Reading a minibinder's interface with a DUF982 protein

The starting design is a 71-residue minibinder with three helices, modelled with its first and third helices against a DUF982 domain-containing protein from Rhizobium.

Target sequence: MRIYAVRCDCFVSFTEEASDMDTRWRNVVLIACKRTASMQAIATTQQALHCLLTHWPIAEGAAYMRALQICEGVEAKRALADEAEAAFRDACDEAHITYDVVMPSGVVGA

Starting binder: SSEESREFARLKKFTDEFIPENPDSLSEDTVDELADEGIDIFRRENGVDDEELLSMLKSLIVIIMRYKLRQ

Predicted starting complex, target first:
Amino acid sequence: MRIYAVRCDCFVSFTEEASDMDTRWRNVVLIACKRTASMQAIATTQQALHCLLTHWPIAEGAAYMRALQICEGVEAKRALADEAEAAFRDACDEAHITYDVVMPSGVVGA
Amino acid sequence: SSEESREFARLKKFTDEFIPENPDSLSEDTVDELADEGIDIFRRENGVDDEELLSMLKSLIVIIMRYKLRQ
Repeated sequence: MRIYAVRCDCFVSFTEEASDMDTRWRNVVLIACKRTASMQAIATTQQALHCLLTHWPIAEGAAYMRALQICEGVEAKRALADEAEAAFRDACDEAHITYDVVMPSGVVGA
Repeated sequence: SSEESREFARLKKFTDEFIPENPDSLSEDTVDELADEGIDIFRRENGVDDEELLSMLKSLIVIIMRYKLRQ
């Protein structure tokens, strides 16, 4: 099997998930909006930042700000993707957003 | 904490008005300087001397600007 590199010429094949700039999380966080009953899958720090910055329902400060700071830290290579995933879930708890964690090998995280 | 929510809403509203929608005028080299300018404006217009609040605002401005630069 040949390792395939496309336009960006990084190790974009199977060995490096974040050849573009999205740092993949270990798990997928599925968030629900109770008002619309819609679901959104958050699997990268960029997706989390977008969610936090554009449509966050309640900005209560501490957990929200910490999630922003940690997510920015991941993009700046000062923090780990697992830390951003955890901080994002804390921000969900603060904002009373229901979420599920889905592991790559399973349907629902446990 | 509705007071914390009100304070943060003021910060977010300010950032929406201060930070240009078009990132063409932004660069990594100017982010910190522009953020300091935003802090000075906010401090003067709102009469705020709370350094922790101003530090939070600066963090928010920098985060948003860098987010736009990465798009």

From the binder's first helix, Phe8 rests on target Tyr64 and Met65. Along its third, Met56 meets target Met65, Ile63 lies against Leu68, Gln69 and Glu72, and Ile64 covers Leu53. Binder Tyr67 sits on target Leu49, His50 and Leu53, while Arg66 and Arg70 both pair with target Glu72.

All structures and outcomes here are computed predictions, untested by experiment. Each candidate edits the binder and is compared with the parent, the best design so far.

Q: Is Tyr67→Gln predicted to be a favourable change for binding?

A: No, it is strongly unfavourable. Tyrosine spreads its ring over target Leu49, His50 and Leu53 and hydrogen-bonds to His50. Glutamine can form hydrogen bonds too, but probably cannot replace that broad surface, and the candidate finds no reliable placement.

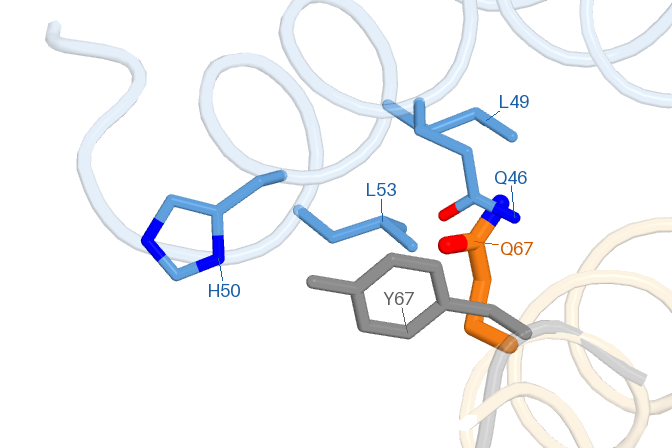
Tyr67→Gln overlaid on the parent's pose near target Leu49, His50 and Leu53, with the old side chain gray, the new one orange and target residues blue. These views use one predicted model apiece and draw its polar contacts as dashes; the discussion ignores those that don't recur across predictions.

Q: Would Phe8→Lys + Lys12→Tyr + Arg70→Tyr leave binding unaffected?

A: No, predicted binding drops sharply, with no dependable pose. A charge replaces the ring that lay on target Tyr64 and Met65, and the Arg70 salt bridge to target Glu72 is removed. Lys12 had only grazed the target. The blame cannot be divided among the three edits.

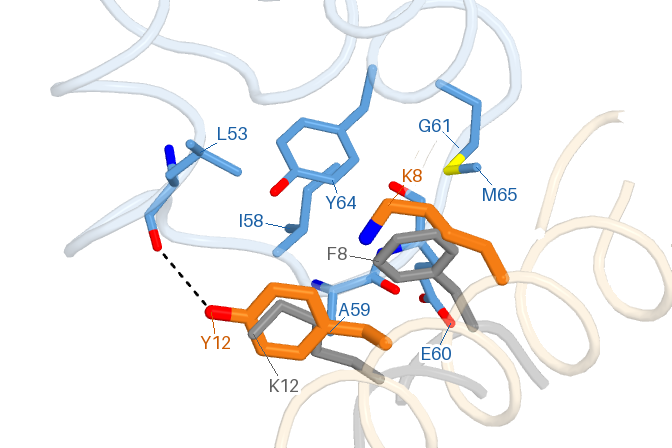
Phe8→Lys and Lys12→Tyr beside target Leu53, Tyr64 and Met65.

Q: Is the Ser5→Ala + Phe8→Met + Lys12→Arg candidate predicted to bind more strongly?

A: Yes, it appears to, and it becomes the parent. Met8 keeps the contact with target Met65 and trades Tyr64 for Ala59. Arg12 hydrogen-bonds to the backbone of target Leu53, a residue lysine only brushed, while position 5 stays in light contact. Flexible nonpolar packing and arginine's extra hydrogen-bond donors may both help, but neither is isolated.

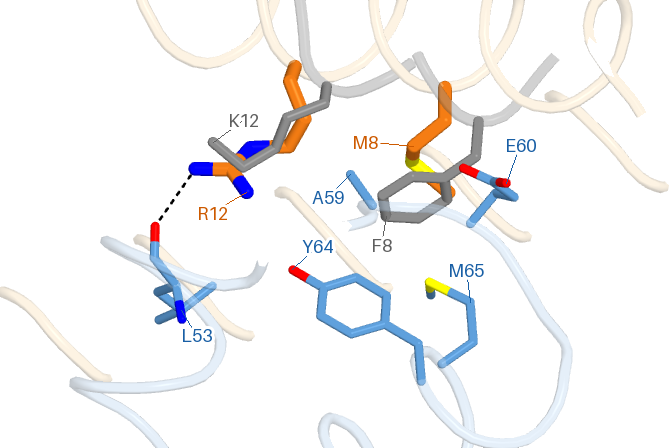
Phe8→Met and Lys12→Arg with target Leu53, Ala59, Tyr64 and Met65.

Q: What does Ile64→Ser do to binding?

A: It enhances predicted binding and is carried forward. Isoleucine pressed against target Leu53, whereas serine hardly reaches it, so the local contacts do not explain the gain. A smaller side chain may let the neighbours settle more comfortably.

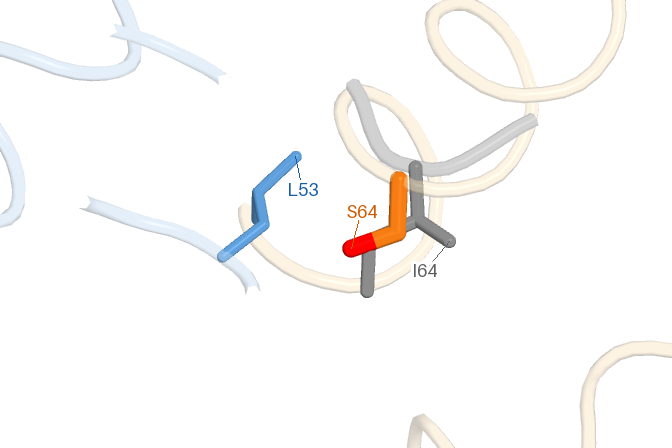
Ile64→Ser next to target Leu53.

Q: How does Tyr67→Arg look for binding?

A: Poor: predicted binding deteriorates badly, and the docking becomes uncertain. Arginine has length and hydrogen-bond donors, but it brings a charge to the patch formed by target Leu49, His50 and Leu53. Like glutamine, it seems a poor substitute for an aromatic ring.

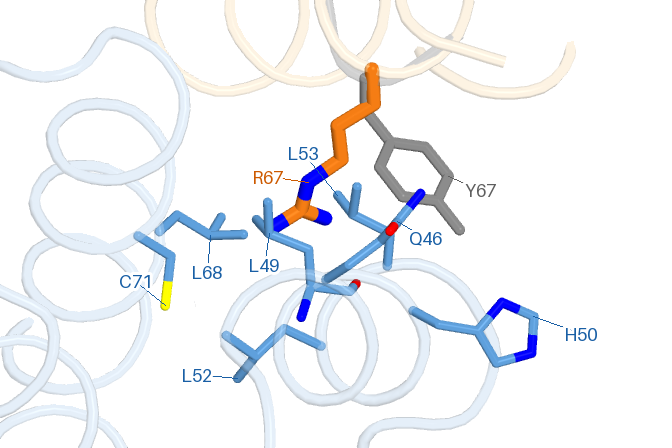
Tyr67→Arg overlaid on the parent's pose near target Leu49, His50 and Leu53.

Q: Could Glu4→Lys + Ala5→Leu + Arg70→Glu be a favourable change?

A: No, the prediction is very unfavourable and offers no trustworthy pose. Lys4 would remove a like-charge pairing with target Glu60, but Glu70 would create one with target Glu72 in place of a salt bridge. Leucine may also crowd target Ala59, which Ala5 now touches. Any benefit from one edit is hidden by the combination.

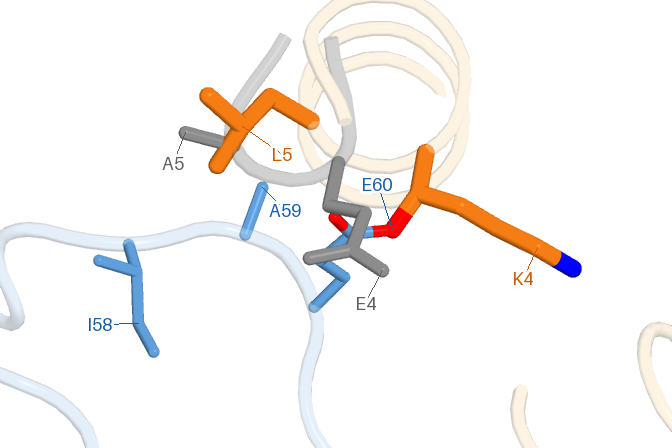
Ala5→Leu and Glu4→Lys beside target Ile58, Ala59 and Glu60.

Q: Is it true that Arg12→Tyr makes no difference to binding?

A: No, predicted binding falls steeply. In the current parent, Arg12 hydrogen-bonds to the backbone of target Leu53 and Thr54 and to Tyr64, while lying against Leu53, Ile58 and Tyr64. A stiff ring with one hydroxyl probably cannot reproduce that arrangement, and no convincing complex emerges.

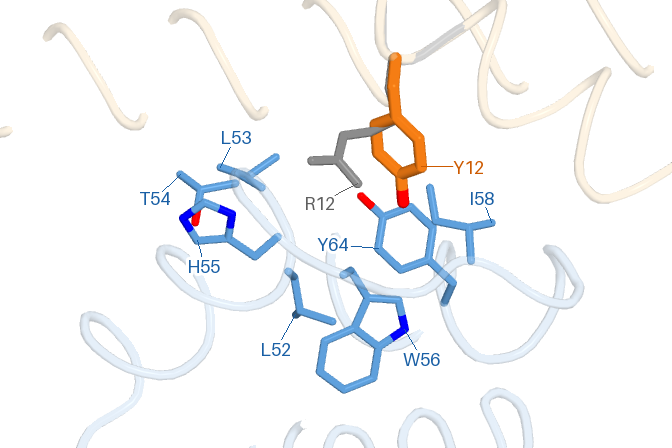
Arg12→Tyr overlaid on the parent's pose near target Leu53, Thr54, Ile58 and Tyr64.

Q: Should Met8→Asn + Arg12→His + Leu60→Tyr bind more strongly?

A: No, it is predicted to bind far more weakly. Met8 had nestled among target Ile58, Tyr64 and Met65, but Asn8 and His12 both end up on Ala59. The Arg12 hydrogen bonds disappear, as does Ala5's contact with target Ala59. Tyr60 gains firmer contact with target Leu53 than leucine had, which apparently does not make up for the displaced first helix.

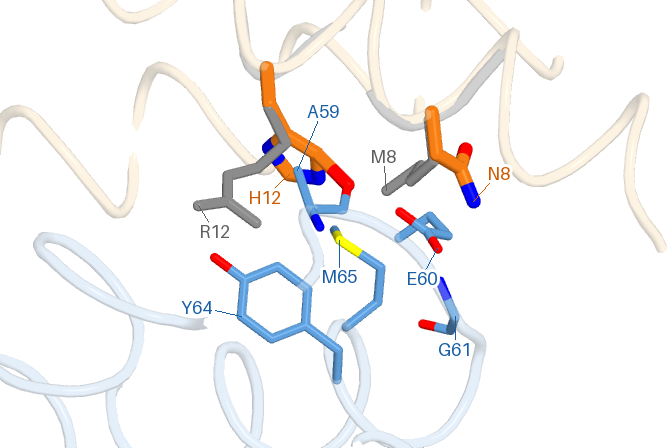
Arg12→His and Met8→Asn near target Ala59, Tyr64 and Met65, with the parent overlaid on the candidate's pose.

Q: What effect does Ile63→Met have on binding?

A: It severely impairs predicted binding, leaving the placement in doubt. Isoleucine fits against target Leu68, Gln69 and Glu72. Methionine is also hydrophobic, but longer and unbranched, which suggests that shape matters here.

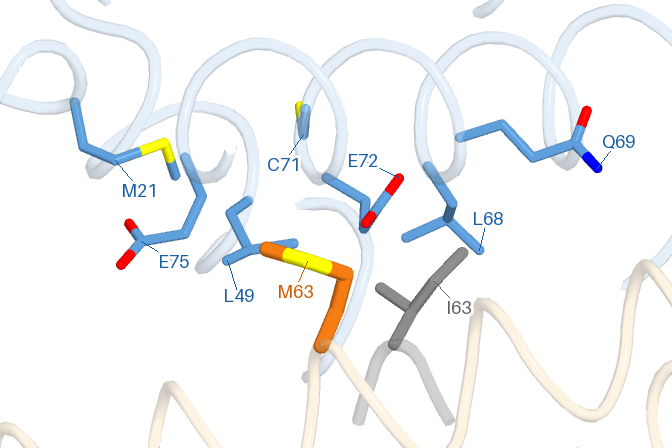
Ile63→Met with target Leu68, Gln69 and Glu72.

Q: What is the outlook for Arg12→Gly + Leu60→Tyr + Arg66→Lys?

A: Poor, with much weaker predicted binding and no settled pose. Glycine removes all of Arg12's side-chain interactions and tends to loosen helices. Tyrosine adds bulk where Leu60 only skimmed the target, and lysine alters the contact with target Glu72 while keeping the charge. Their separate costs are unknown.

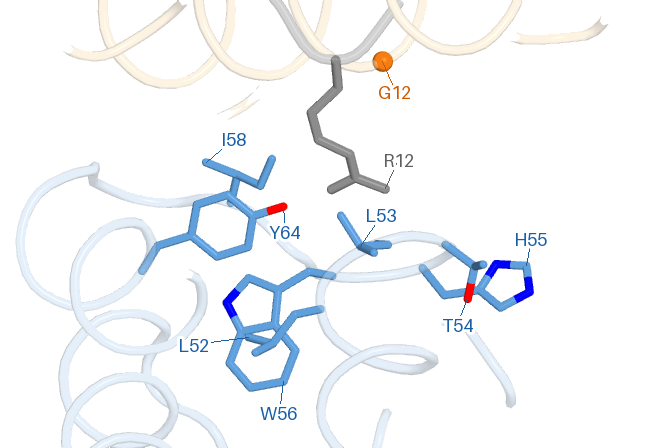
Arg12→Gly overlaid on the parent's pose near target Leu53, Thr54, Ile58 and Tyr64.

Q: Would Met56→Leu count as a favourable edit?

A: No, it is predicted to be highly unfavourable, and the binder has no clear position on the target. Met56 leans on target Met65. Leucine's branched end may fit there less easily than a slender chain, although this modest contact hardly explains so large a loss.

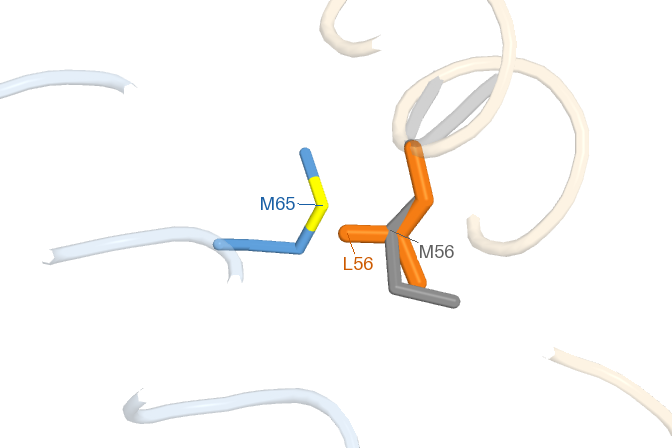
Met56→Leu overlaid on the parent's pose beside target Met65.

Q: Would binding stay the same with Glu4→Ala?

A: No, predicted binding rises, and this candidate is the new parent. Glu4 held a negative charge close to target Glu60, whereas alanine simply rests against that residue. Relief of the repulsion is the likely reason, and alanine also suits a helix.

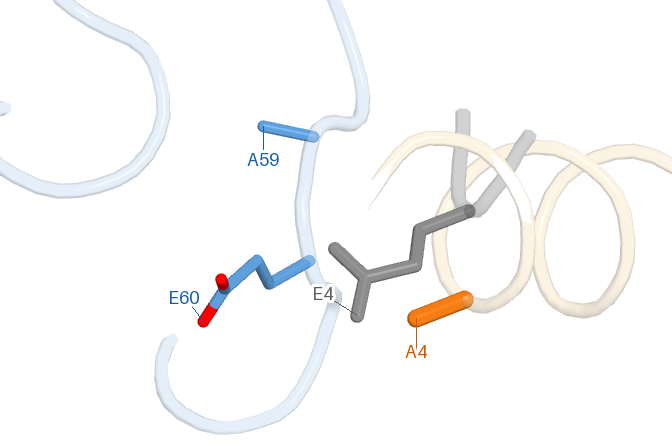
Glu4→Ala beside target Ala59 and Glu60.

Q: Does the Tyr67→Phe candidate bind more strongly in the prediction?

A: No, it appears to bind much more weakly and lacks a credible pose. The ring remains, but the hydroxyl is gone. This suggests that the hydrogen bond to target His50 matters alongside the packing on Leu49 and Leu53.

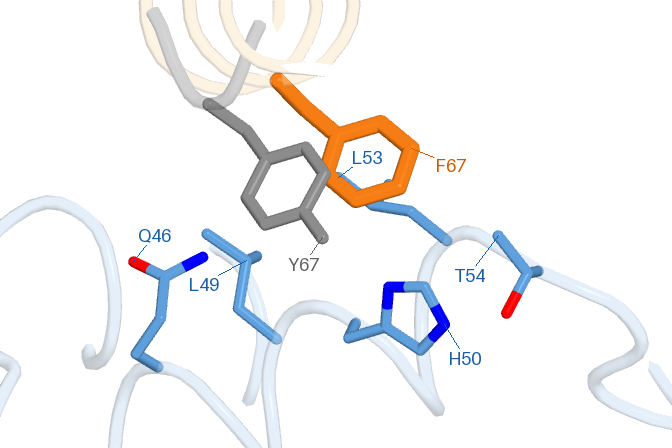
Tyr67→Phe with target Leu49, His50 and Leu53.

Q: What does Pro23→Leu + Arg66→Ser + Tyr67→Phe do to binding?

A: It impairs predicted binding, though less drastically than Tyr67→Phe alone. Phe67 lies on target Gln46, Leu49, His50 and Leu53 without the hydrogen bond, and Ser66 gives up the salt bridge to target Glu72. Binder Arg12 regains its packing and backbone hydrogen bond with target Leu53, while loop position 23 has no lasting contact before or after. Why the extra edits soften the loss is unclear.

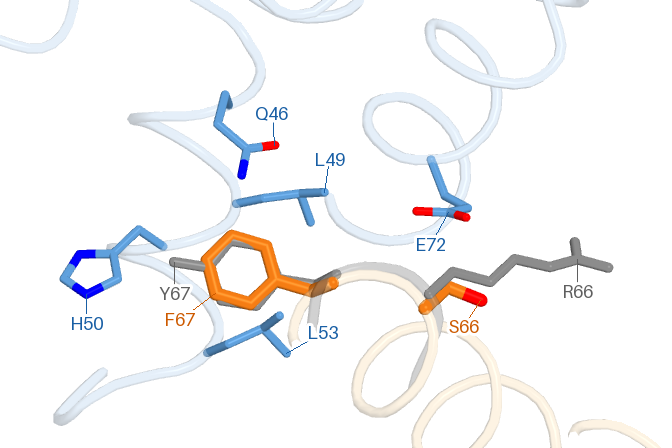
Tyr67→Phe and Arg66→Ser with target Gln46, Leu49, His50, Leu53 and Glu72.

Q: How does Ile63→Leu look?

A: Poor: predicted binding worsens greatly, and no firm pose is found. Leucine matches isoleucine in size but branches one carbon farther from the backbone. The surface of target Leu68, Gln69 and Glu72 seems sensitive even to that difference.

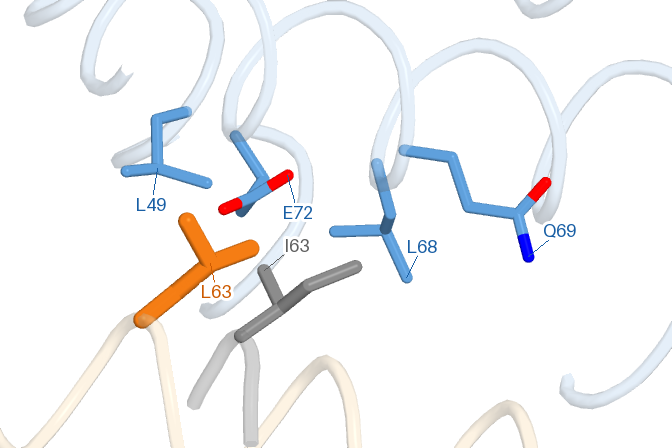
Ile63→Leu with target Leu68, Gln69 and Glu72.

Q: Is Ile63→Ala favourable for binding?

A: No, it is predicted to be very unfavourable, again without a secure placement. A lone methyl group probably leaves a gap against target Leu68, Gln69 and Glu72. Together with the methionine and leucine results, this points to a need for isoleucine's particular shape.

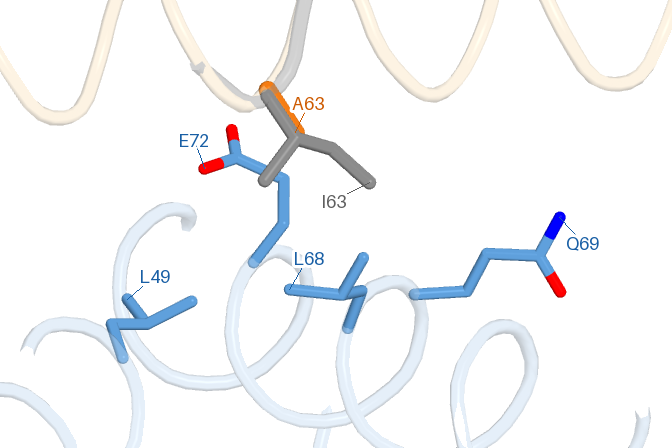
Ile63→Ala overlaid on the parent's pose near target Leu68, Gln69 and Glu72.

Q: Is it true that Arg70→Gly leaves binding unaffected?

A: No, predicted binding drops a long way. Arg70 forms a salt bridge with target Glu72 and lies along Glu75, while glycine keeps no stable contact. Losing a positive partner for this acidic patch is the likely cost, perhaps along with some fraying of the helix end.

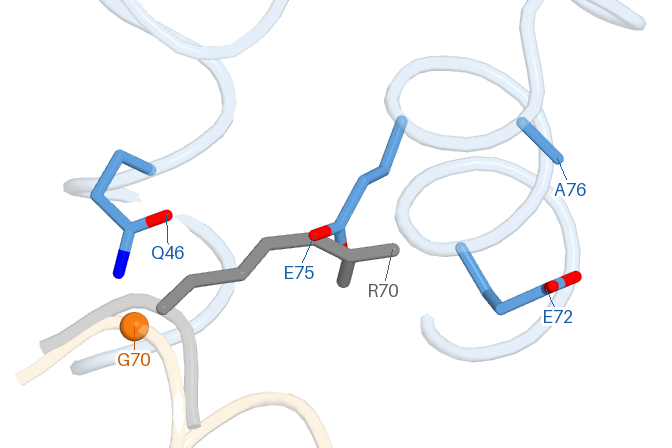
Arg70→Gly near target Glu72 and Glu75.

Q: Is Glu7→Met + Ile39→Val + Met56→Gln expected to bind more strongly?

A: No, predicted binding appears comparable, so the parent stays. Positions 7 and 39 make no sustained target contact in either design, and Gln56 only grazes target Met65. Close packing there seems dispensable in this combination, so leucine's earlier trouble may have come from its branching.

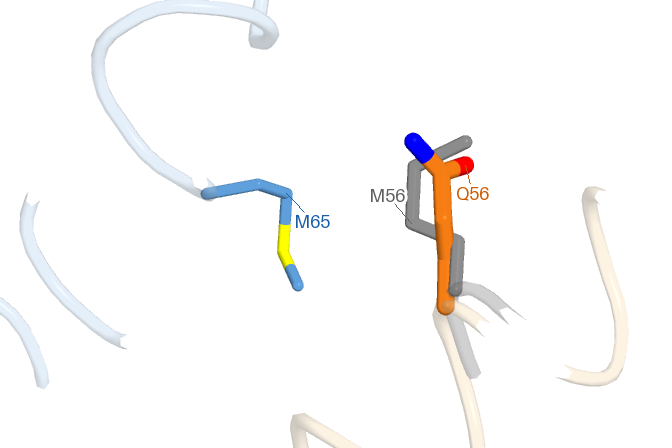
Met56→Gln beside target Met65.

Q: What happens to binding with Ala4→Arg + Arg12→Met + Tyr67→Ile?

A: Predicted binding is badly impaired, with no believable pose. Arg4 could in principle pair with target Glu60, and methionine might mimic Arg12, which in this parent simply lies on target Ile58. Isoleucine, however, offers neither a ring nor a hydrogen bond to target His50. Earlier results make position 67 the main suspect, though it is not isolated here.

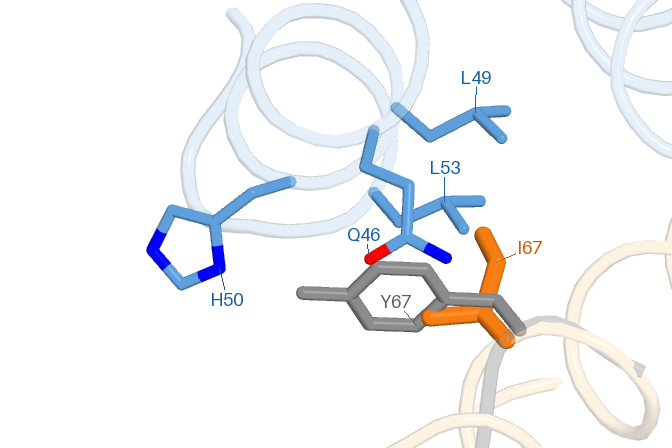
Tyr67→Ile overlaid on the parent's pose near target Leu49, His50 and Leu53.

The best design overall carries Glu4→Ala + Ser5→Ala + Phe8→Met + Lys12→Arg + Ile64→Ser. It is predicted to bind far better than the start, with a confidently modelled interface.

Final binder: SSEAAREMARLRKFTDEFIPENPDSLSEDTVDELADEGIDIFRRENGVDDEELLSMLKSLIVISMRYKLRQ

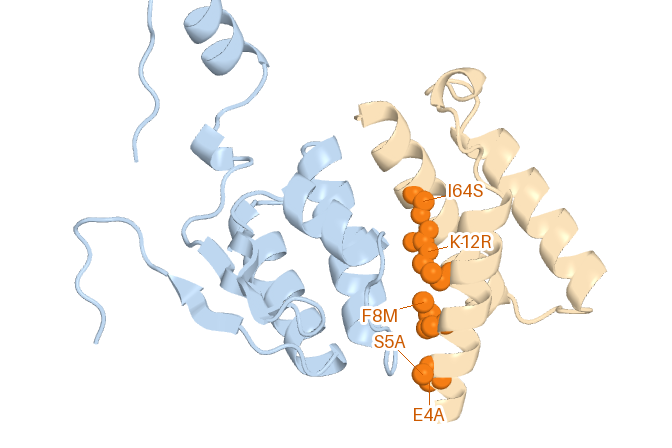
The final complex, with the target pale blue, the binder pale orange and the side chains that differ from the start as orange spheres.

What does this target want from a binder? On the third helix, the predictions favor tyrosine at 67, covering target Leu49 and Leu53 and hydrogen-bonding to His50, and isoleucine at 63, fitted against target Leu68, Gln69 and Glu72. They favor arginine at 70 for the acidic patch of target Glu72 and Glu75. Arginine at 66 adds another salt bridge, though it was never edited alone. Small serine is preferred to isoleucine at 64, and position 56 takes methionine or, apparently, glutamine.

On the first helix, the predictions favor small, uncharged residues facing the target's loop: Ala4 rests on target Glu60, and Ala5 meets target Ala59 through packing and a backbone hydrogen bond. The backbone of binder Ser1 also hydrogen-bonds to target Glu60. Met8 supplies flexible nonpolar packing on target Ile58, Tyr64 and Met65. Arginine is favored at 12, where it ends up against target Ile58, although its hydrogen bonds vary between designs.

The predictions argue against a negative charge facing target Glu60, stripping the positive charge from around target Glu72, tyrosine at binder position 12 and leucine at 56. They also warn against trusting seemingly conservative swaps at 63 and 67, where moving a single branch or removing a single hydroxyl is enough to lose a reliable modelled complex.